# Editing a minibinder against a YNCE-like beta-propeller protein

The target is a YNCE-like beta-propeller domain-containing protein from the Bacillus cereus group.

Target sequence: MFTLDGTRAYVTNQNSNTVSVINTATNAVINTINVGTEPVGIDITPGGNLIYVVNKVSNNVSVINVATNTVIDTISVGLSPDQVTIIPDGTRAYVTNQASNTVSVIDIATNTVITNVPVGVAPTGIATGTICE

Starting binder sequence: MKKKYKIEVKVKFPKNAKKPGYKRVKVTLPNGEEVYVVVIYFPKDKEIDAFVFDKDGNLLAMYHIDKEGDIRLVDATVDFDFEVEVEEED

Every structure and change in binding described here is computed, not measured.

1. The first candidate applies F42Y+R72P to the starting binder, our initial baseline, where F42 rests against target R92 and R72 against target P88. The predicted effect on binding is a reduction. No reliable bound arrangement emerges. Proline may disrupt the strand at position 72, but the two edits cannot be separated.

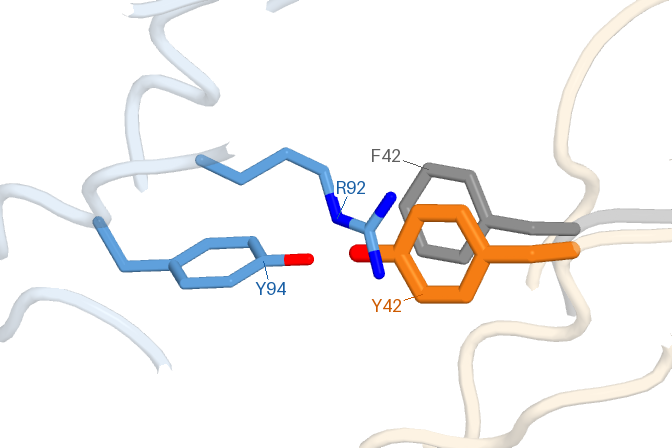
F42Y overlaid on the baseline pose near target R92 and Y94, with the old side chain gray, the new one orange and target residues blue. In every panel, a dashed line is a polar contact in that particular model; the discussion ignores those that don't recur across predictions.

2. F42Q+F51I replaces two rings, F42 against target R92 and F51 against target Y94 and V103. The binder's predicted grip is thereby loosened. Its placement is uncertain, though giving up both rings plausibly removes too much nonpolar surface.

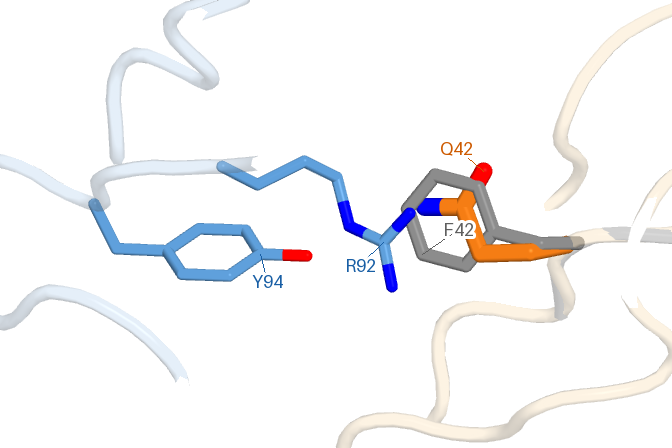
F42Q overlaid on the baseline pose near target R92 and Y94.

3. Next comes R24T+E47A. R24 hydrogen-bonds to the backbone of target P118 and G120 and leans on V119, while E47 forms a salt bridge with target R92, close to the like-charged D89. Set against the baseline, predicted binding is about the same. T24 only grazes target P118, T128 and G129, as A47 does target R92. Relief of charge repulsion may offset the lost bonds.

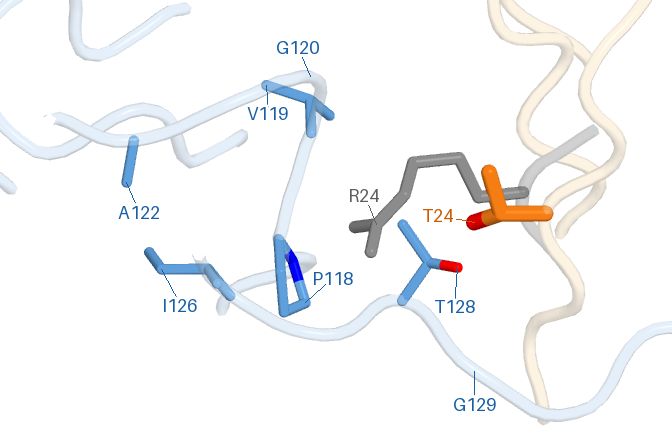
R24T among target P118, V119, G120, T128 and G129.

4. Y36I+I40L changes Y36, which brushes target V121, and I40, which sits on target V117. The takeaway is that modelled binding holds steady. I36 skims target V119 and G120, L40 settles against target Y94 and V105, and binder R24 loses its packing with target V119. One nonpolar contact seems to substitute for another.

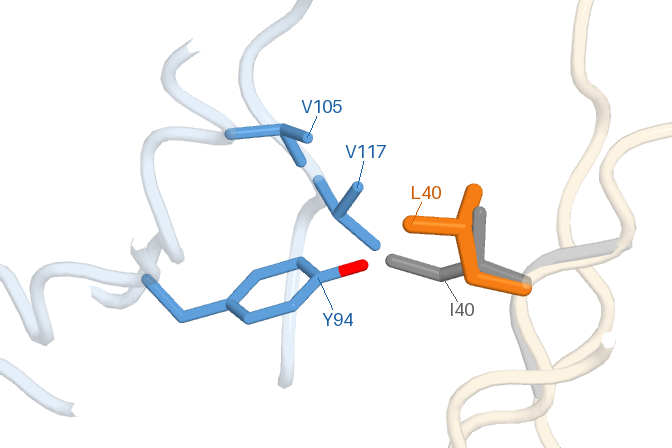
I40L near target Y94, V105 and V117, with the baseline overlaid on the new pose.

5. R24T+D49V replaces the backbone-binding R24 along with D49, which forms a salt bridge to target R92 and both hydrogen-bonds to and lies against target Y94. Judged against the baseline, the predicted effect is weaker binding. The pose is unresolved, but R24T is tolerated in candidate 3, so suspicion falls on valine, which can make neither of aspartate's polar interactions.

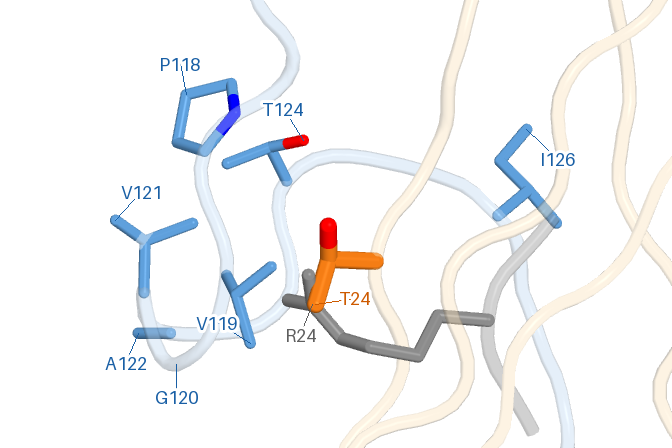
R24T beside target P118 through A122, T124 and I126.

6. The binder is altered by K26I+D49F, where K26 lightly touches target E133 and D49 links target R92 and Y94. Its predicted grip is greatly loosened. There is no dependable pose to inspect, but a second setback with a nonpolar residue at 49 suggests that aspartate's bonds matter. A bulky ring may also crowd the site.

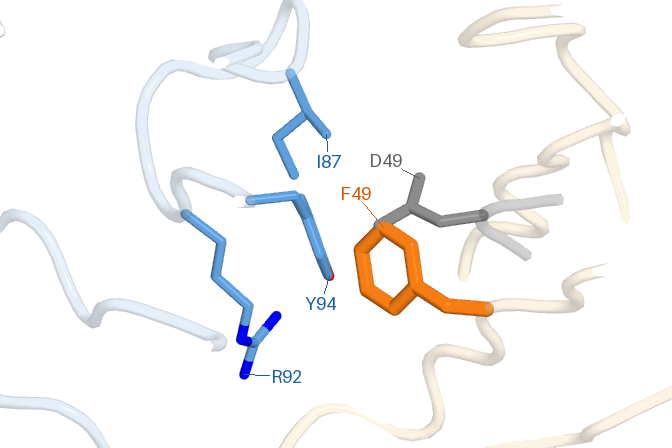
D49F near target I87, R92 and Y94.

7. V25T+F53Y adds hydroxyls at V25, which has no lasting target contact, and F53, which covers target V103 and V119. Compared with the baseline, computed binding is essentially indistinguishable. T25 grazes target A122, I126 and A127, Y53 keeps only target V119, and binder R24 loses its bond to target G120. Neither hydroxyl finds a hydrogen-bond partner on the target, perhaps explaining the lack of gain.

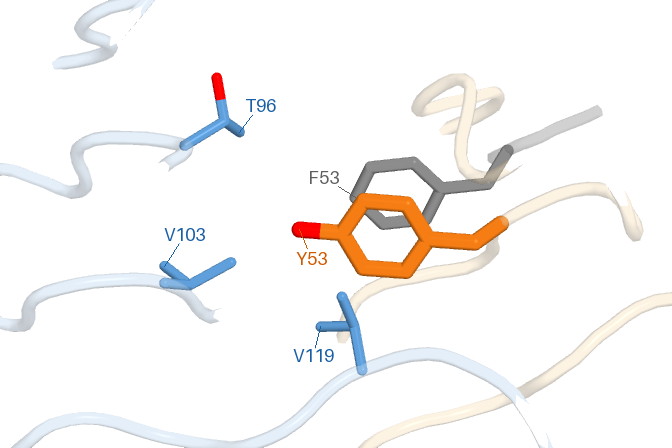
F53Y near target T96, V103 and V119.

8. F51L+F53L shrinks the rings that cover target Y94, V103 and V119. The upshot is that predicted binding stays level. L51 retains target Y94 and V103, while L53 holds only target V119. Binder V38 gains target V117, and binder R24 loses both backbone bonds. Leucine appears able to do phenylalanine's job at 51.

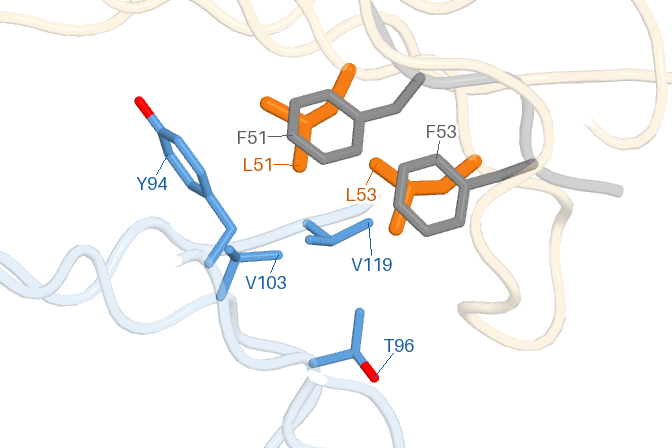
F51L+F53L near target Y94, T96, V103 and V119.

9. R24Y+I40F puts rings in place of R24, on the target's P118 to G120 stretch, and I40, on target V117. The computed effect on binding is a decline. The binder finds no convincing placement. Either ring could be too bulky for its site.

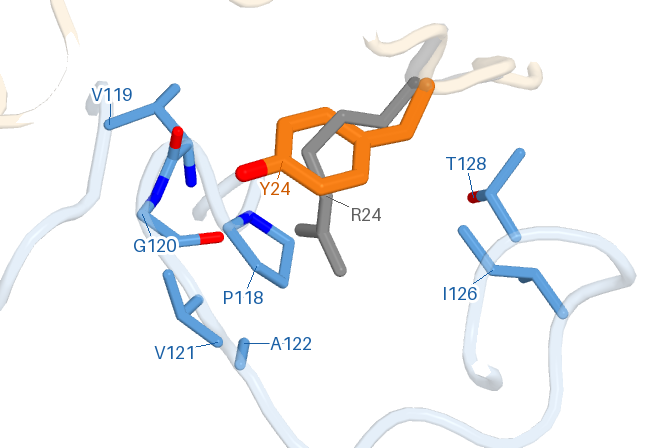
R24Y overlaid on the baseline pose beside target P118 through A122.

10. Y22I+M62W alters Y22, which lies on target V117 and P118, and M62, which lies on target T85 and Y94. The modelled grip becomes far looser. Without a trustworthy pose, lost aromatic packing at 22 and crowding at 62 both remain possible causes.

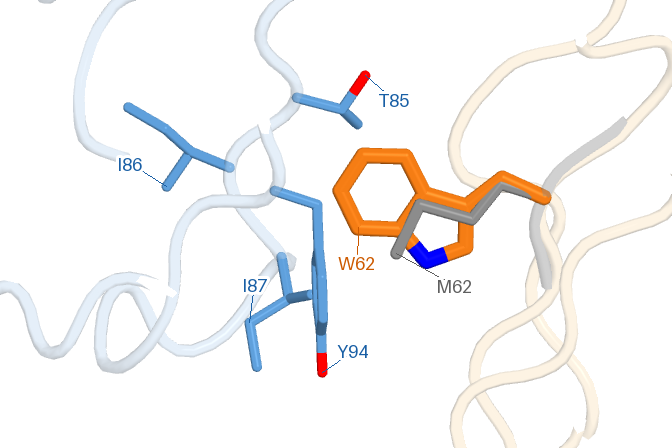
M62W overlaid on the baseline pose near target T85, I86, I87 and Y94.

11. R24Q+F51L revisits R24, bonded to the backbone of target P118 and G120, and F51, against target Y94 and V103. Set against the baseline, its predicted binding is superior, and both edits carry forward. Q24 keeps arginine's contacts, adds a backbone bond to target V121 and nestles against target A122. L51 has unchanged partners, so the likelier contributor is glutamine, whose amide can both donate and accept hydrogen bonds along an exposed loop.

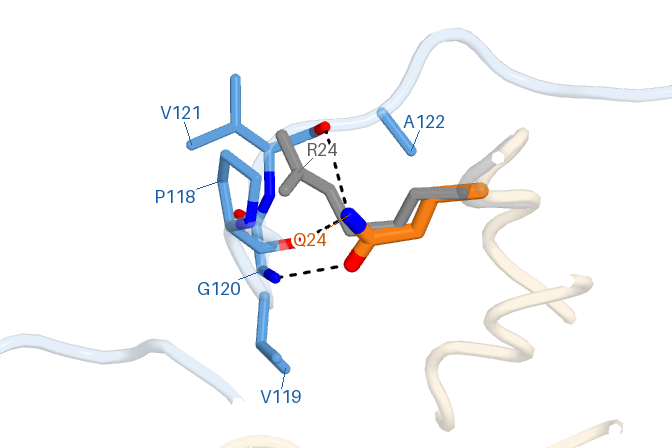
R24Q beside target P118 through A122, with the earlier binder overlaid on the new pose.

12. D45E+R72Q changes D45, a loop residue without persistent target contact, and R72, against target P88. The takeaway is that predicted binding improves, making this the baseline. E45 remains unengaged and Q72 keeps target P88. Elsewhere, binder Q24 gains packing with target G120, and binder D81 with target C132. Contacts at the edited positions do not explain the gain.

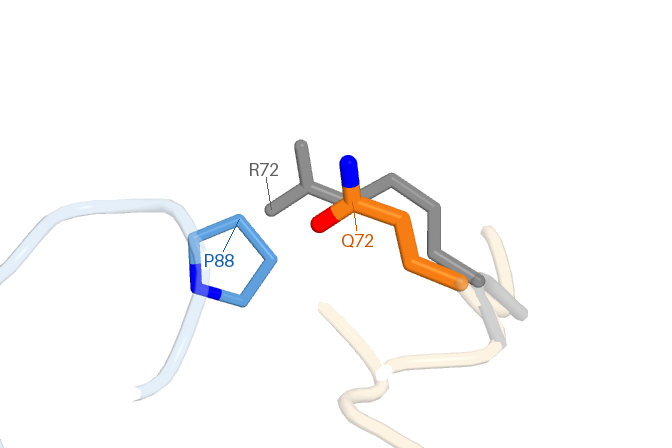
R72Q beside target P88.

13. In K19E+M62Q+D75M, the original K19 has no stable target partner, M62 rests on target T85 and Y94, and D75 hydrogen-bonds to target Q83. The predicted effect on binding is an improvement, and all three edits join the baseline. E19 stays free, Q62 both touches and hydrogen-bonds to target T85, and M75 brushes target Q83 and T85. Binder L59 gains target T96 and binder H64 gains target I87 and P88, while binder V74 leaves P88. Pairing an amide with threonine's hydroxyl plausibly helps, though no edit is isolated.

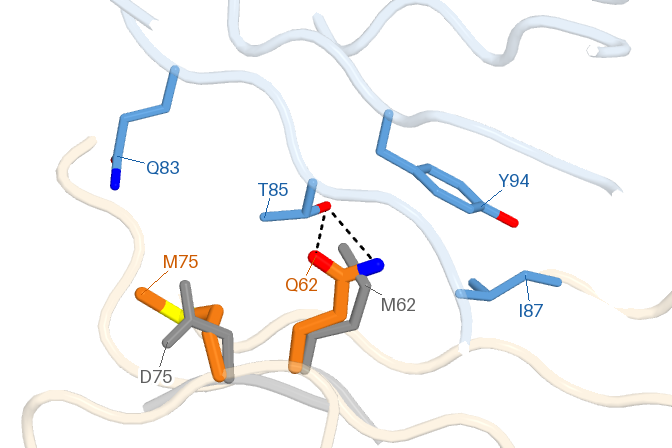
M62Q+D75M near target Q83, T85, I87 and Y94.

14. The binder is altered by F42Y+E47D+H64Q. F42 now contacts target R92 and V105, E47 pairs with target R92 near D89, and H64 covers target I87 and P88. The predicted grip slackens sharply. Y42 trades target V105 for a hydrogen bond to Y94, Q64 trades target P88 for one to D89, and D47 keeps its charged neighbors. Binder V27, L51 and Q62 lose packing with target A127, Y94 and T85, respectively. The added bonds apparently cannot repay the lost fit.

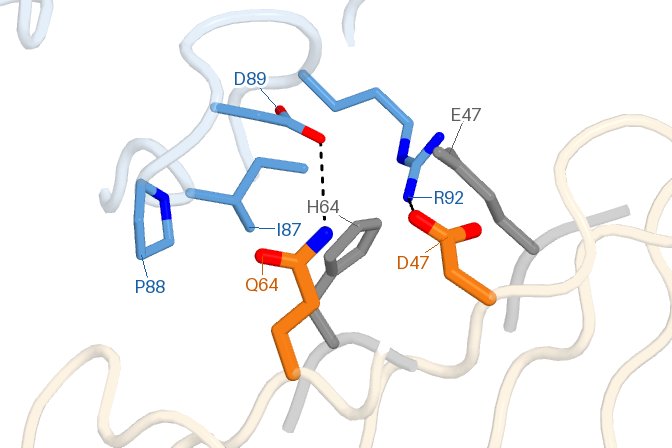
E47D+H64Q near target I87, P88, D89 and R92.

15. K2S+E8S+D90N edits K2, which grazes target C132, E8, whose backbone pairs with that of target T128, and the unengaged D90. Against the baseline, predicted binding proves comparable. S2 and N90 make no lasting contact, S8 pairs with the backbone of target T130, and the backbone of binder G57 bonds to target Q98. Backbone pairing may depend little on the side chain at 8.

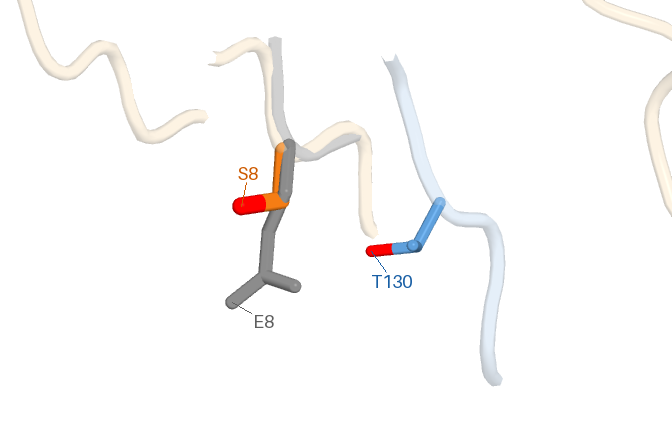
E8S near target T130, with the baseline overlaid on the new pose.

16. Q24V+L59Q+Q62L replaces Q24, bonded to target G120, V121 and T124, L59, resting on target T96, and Q62, bonded to target T85. The upshot is that predicted binding deteriorates. V24 merely skims target P118 and V121, Q59 keeps target T96, and L62 lies against target T85 and Y94 without a hydrogen bond. Nearby packing shows both gains and a loss. Removing the two glutamines' bonds is a likely cost.

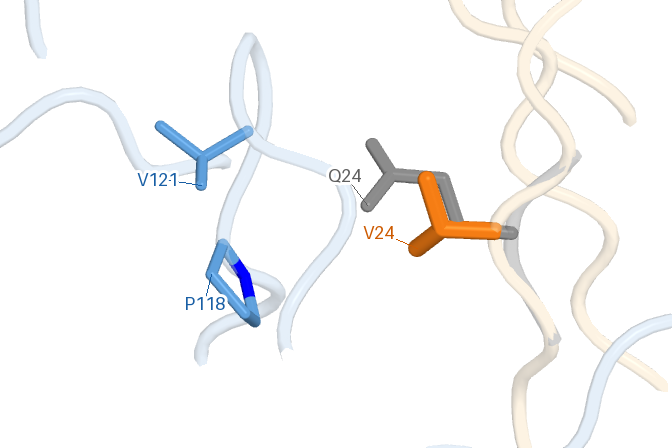
Q24V near target P118 and V121, with the baseline overlaid on the new pose.

17. E8S+D90N again changes E8, paired with the backbone of target T128, and the unengaged D90, while keeping binder K2. The predicted effect on binding is neutral. Neither new residue holds a target contact, and binder K3 and V27 lose target E133 and A127, respectively. These particular contacts seem to contribute little.

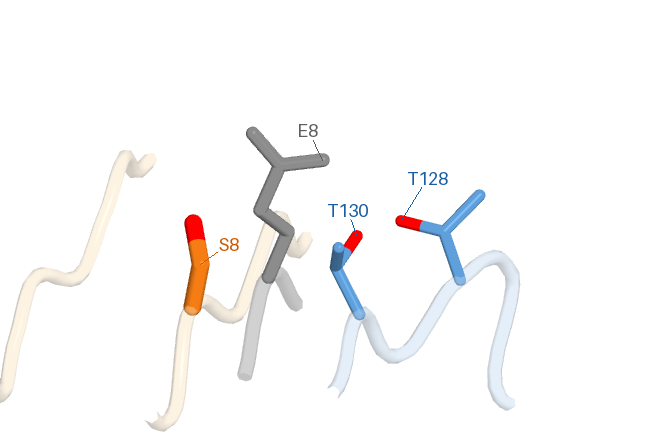
E8S near target T128 and T130.

The best design is candidate 13, carrying K19E+R24Q+D45E+F51L+M62Q+R72Q+D75M. It is predicted to bind far better than the starting binder, with a confidently modelled interface.

Final binder sequence: MKKKYKIEVKVKFPKNAKEPGYKQVKVTLPNGEEVYVVVIYFPKEKEIDALVFDKDGNLLAQYHIDKEGDIQLVMATVDFDFEVEVEEED

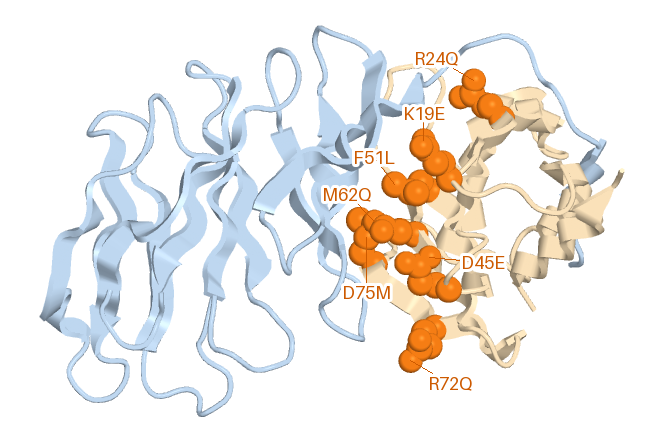
The final complex, with the target pale blue, the binder pale orange and side chains that differ from the start as orange spheres.

The predictions favor a nonpolar sheet surface with well-placed polar anchors. Binder Y22, I40, F42, L51 and F53 cover the target patch around Y94, V103, V105, V117 and V119, with leucine tolerated at 40, 51 and 53. Binder H64, Q72 and V74 cover target I87 and P88, while the backbone at binder positions 6, 8 and 10 pairs with target T130, T128 and I126. The favored anchors are aspartate at 49 for target R92 and Y94, glutamine at 24 for the backbone of target G120 and V121, and glutamine at 62 for target T85.

The predictions disfavor designs with nonpolar residues at 49, large rings at 24, 40 or 62, polar replacements for F42, isoleucine at 22, or proline at 72, although each warning rests on combined edits. They also suggest avoiding new hydrogen bonds that come at the expense of established packing.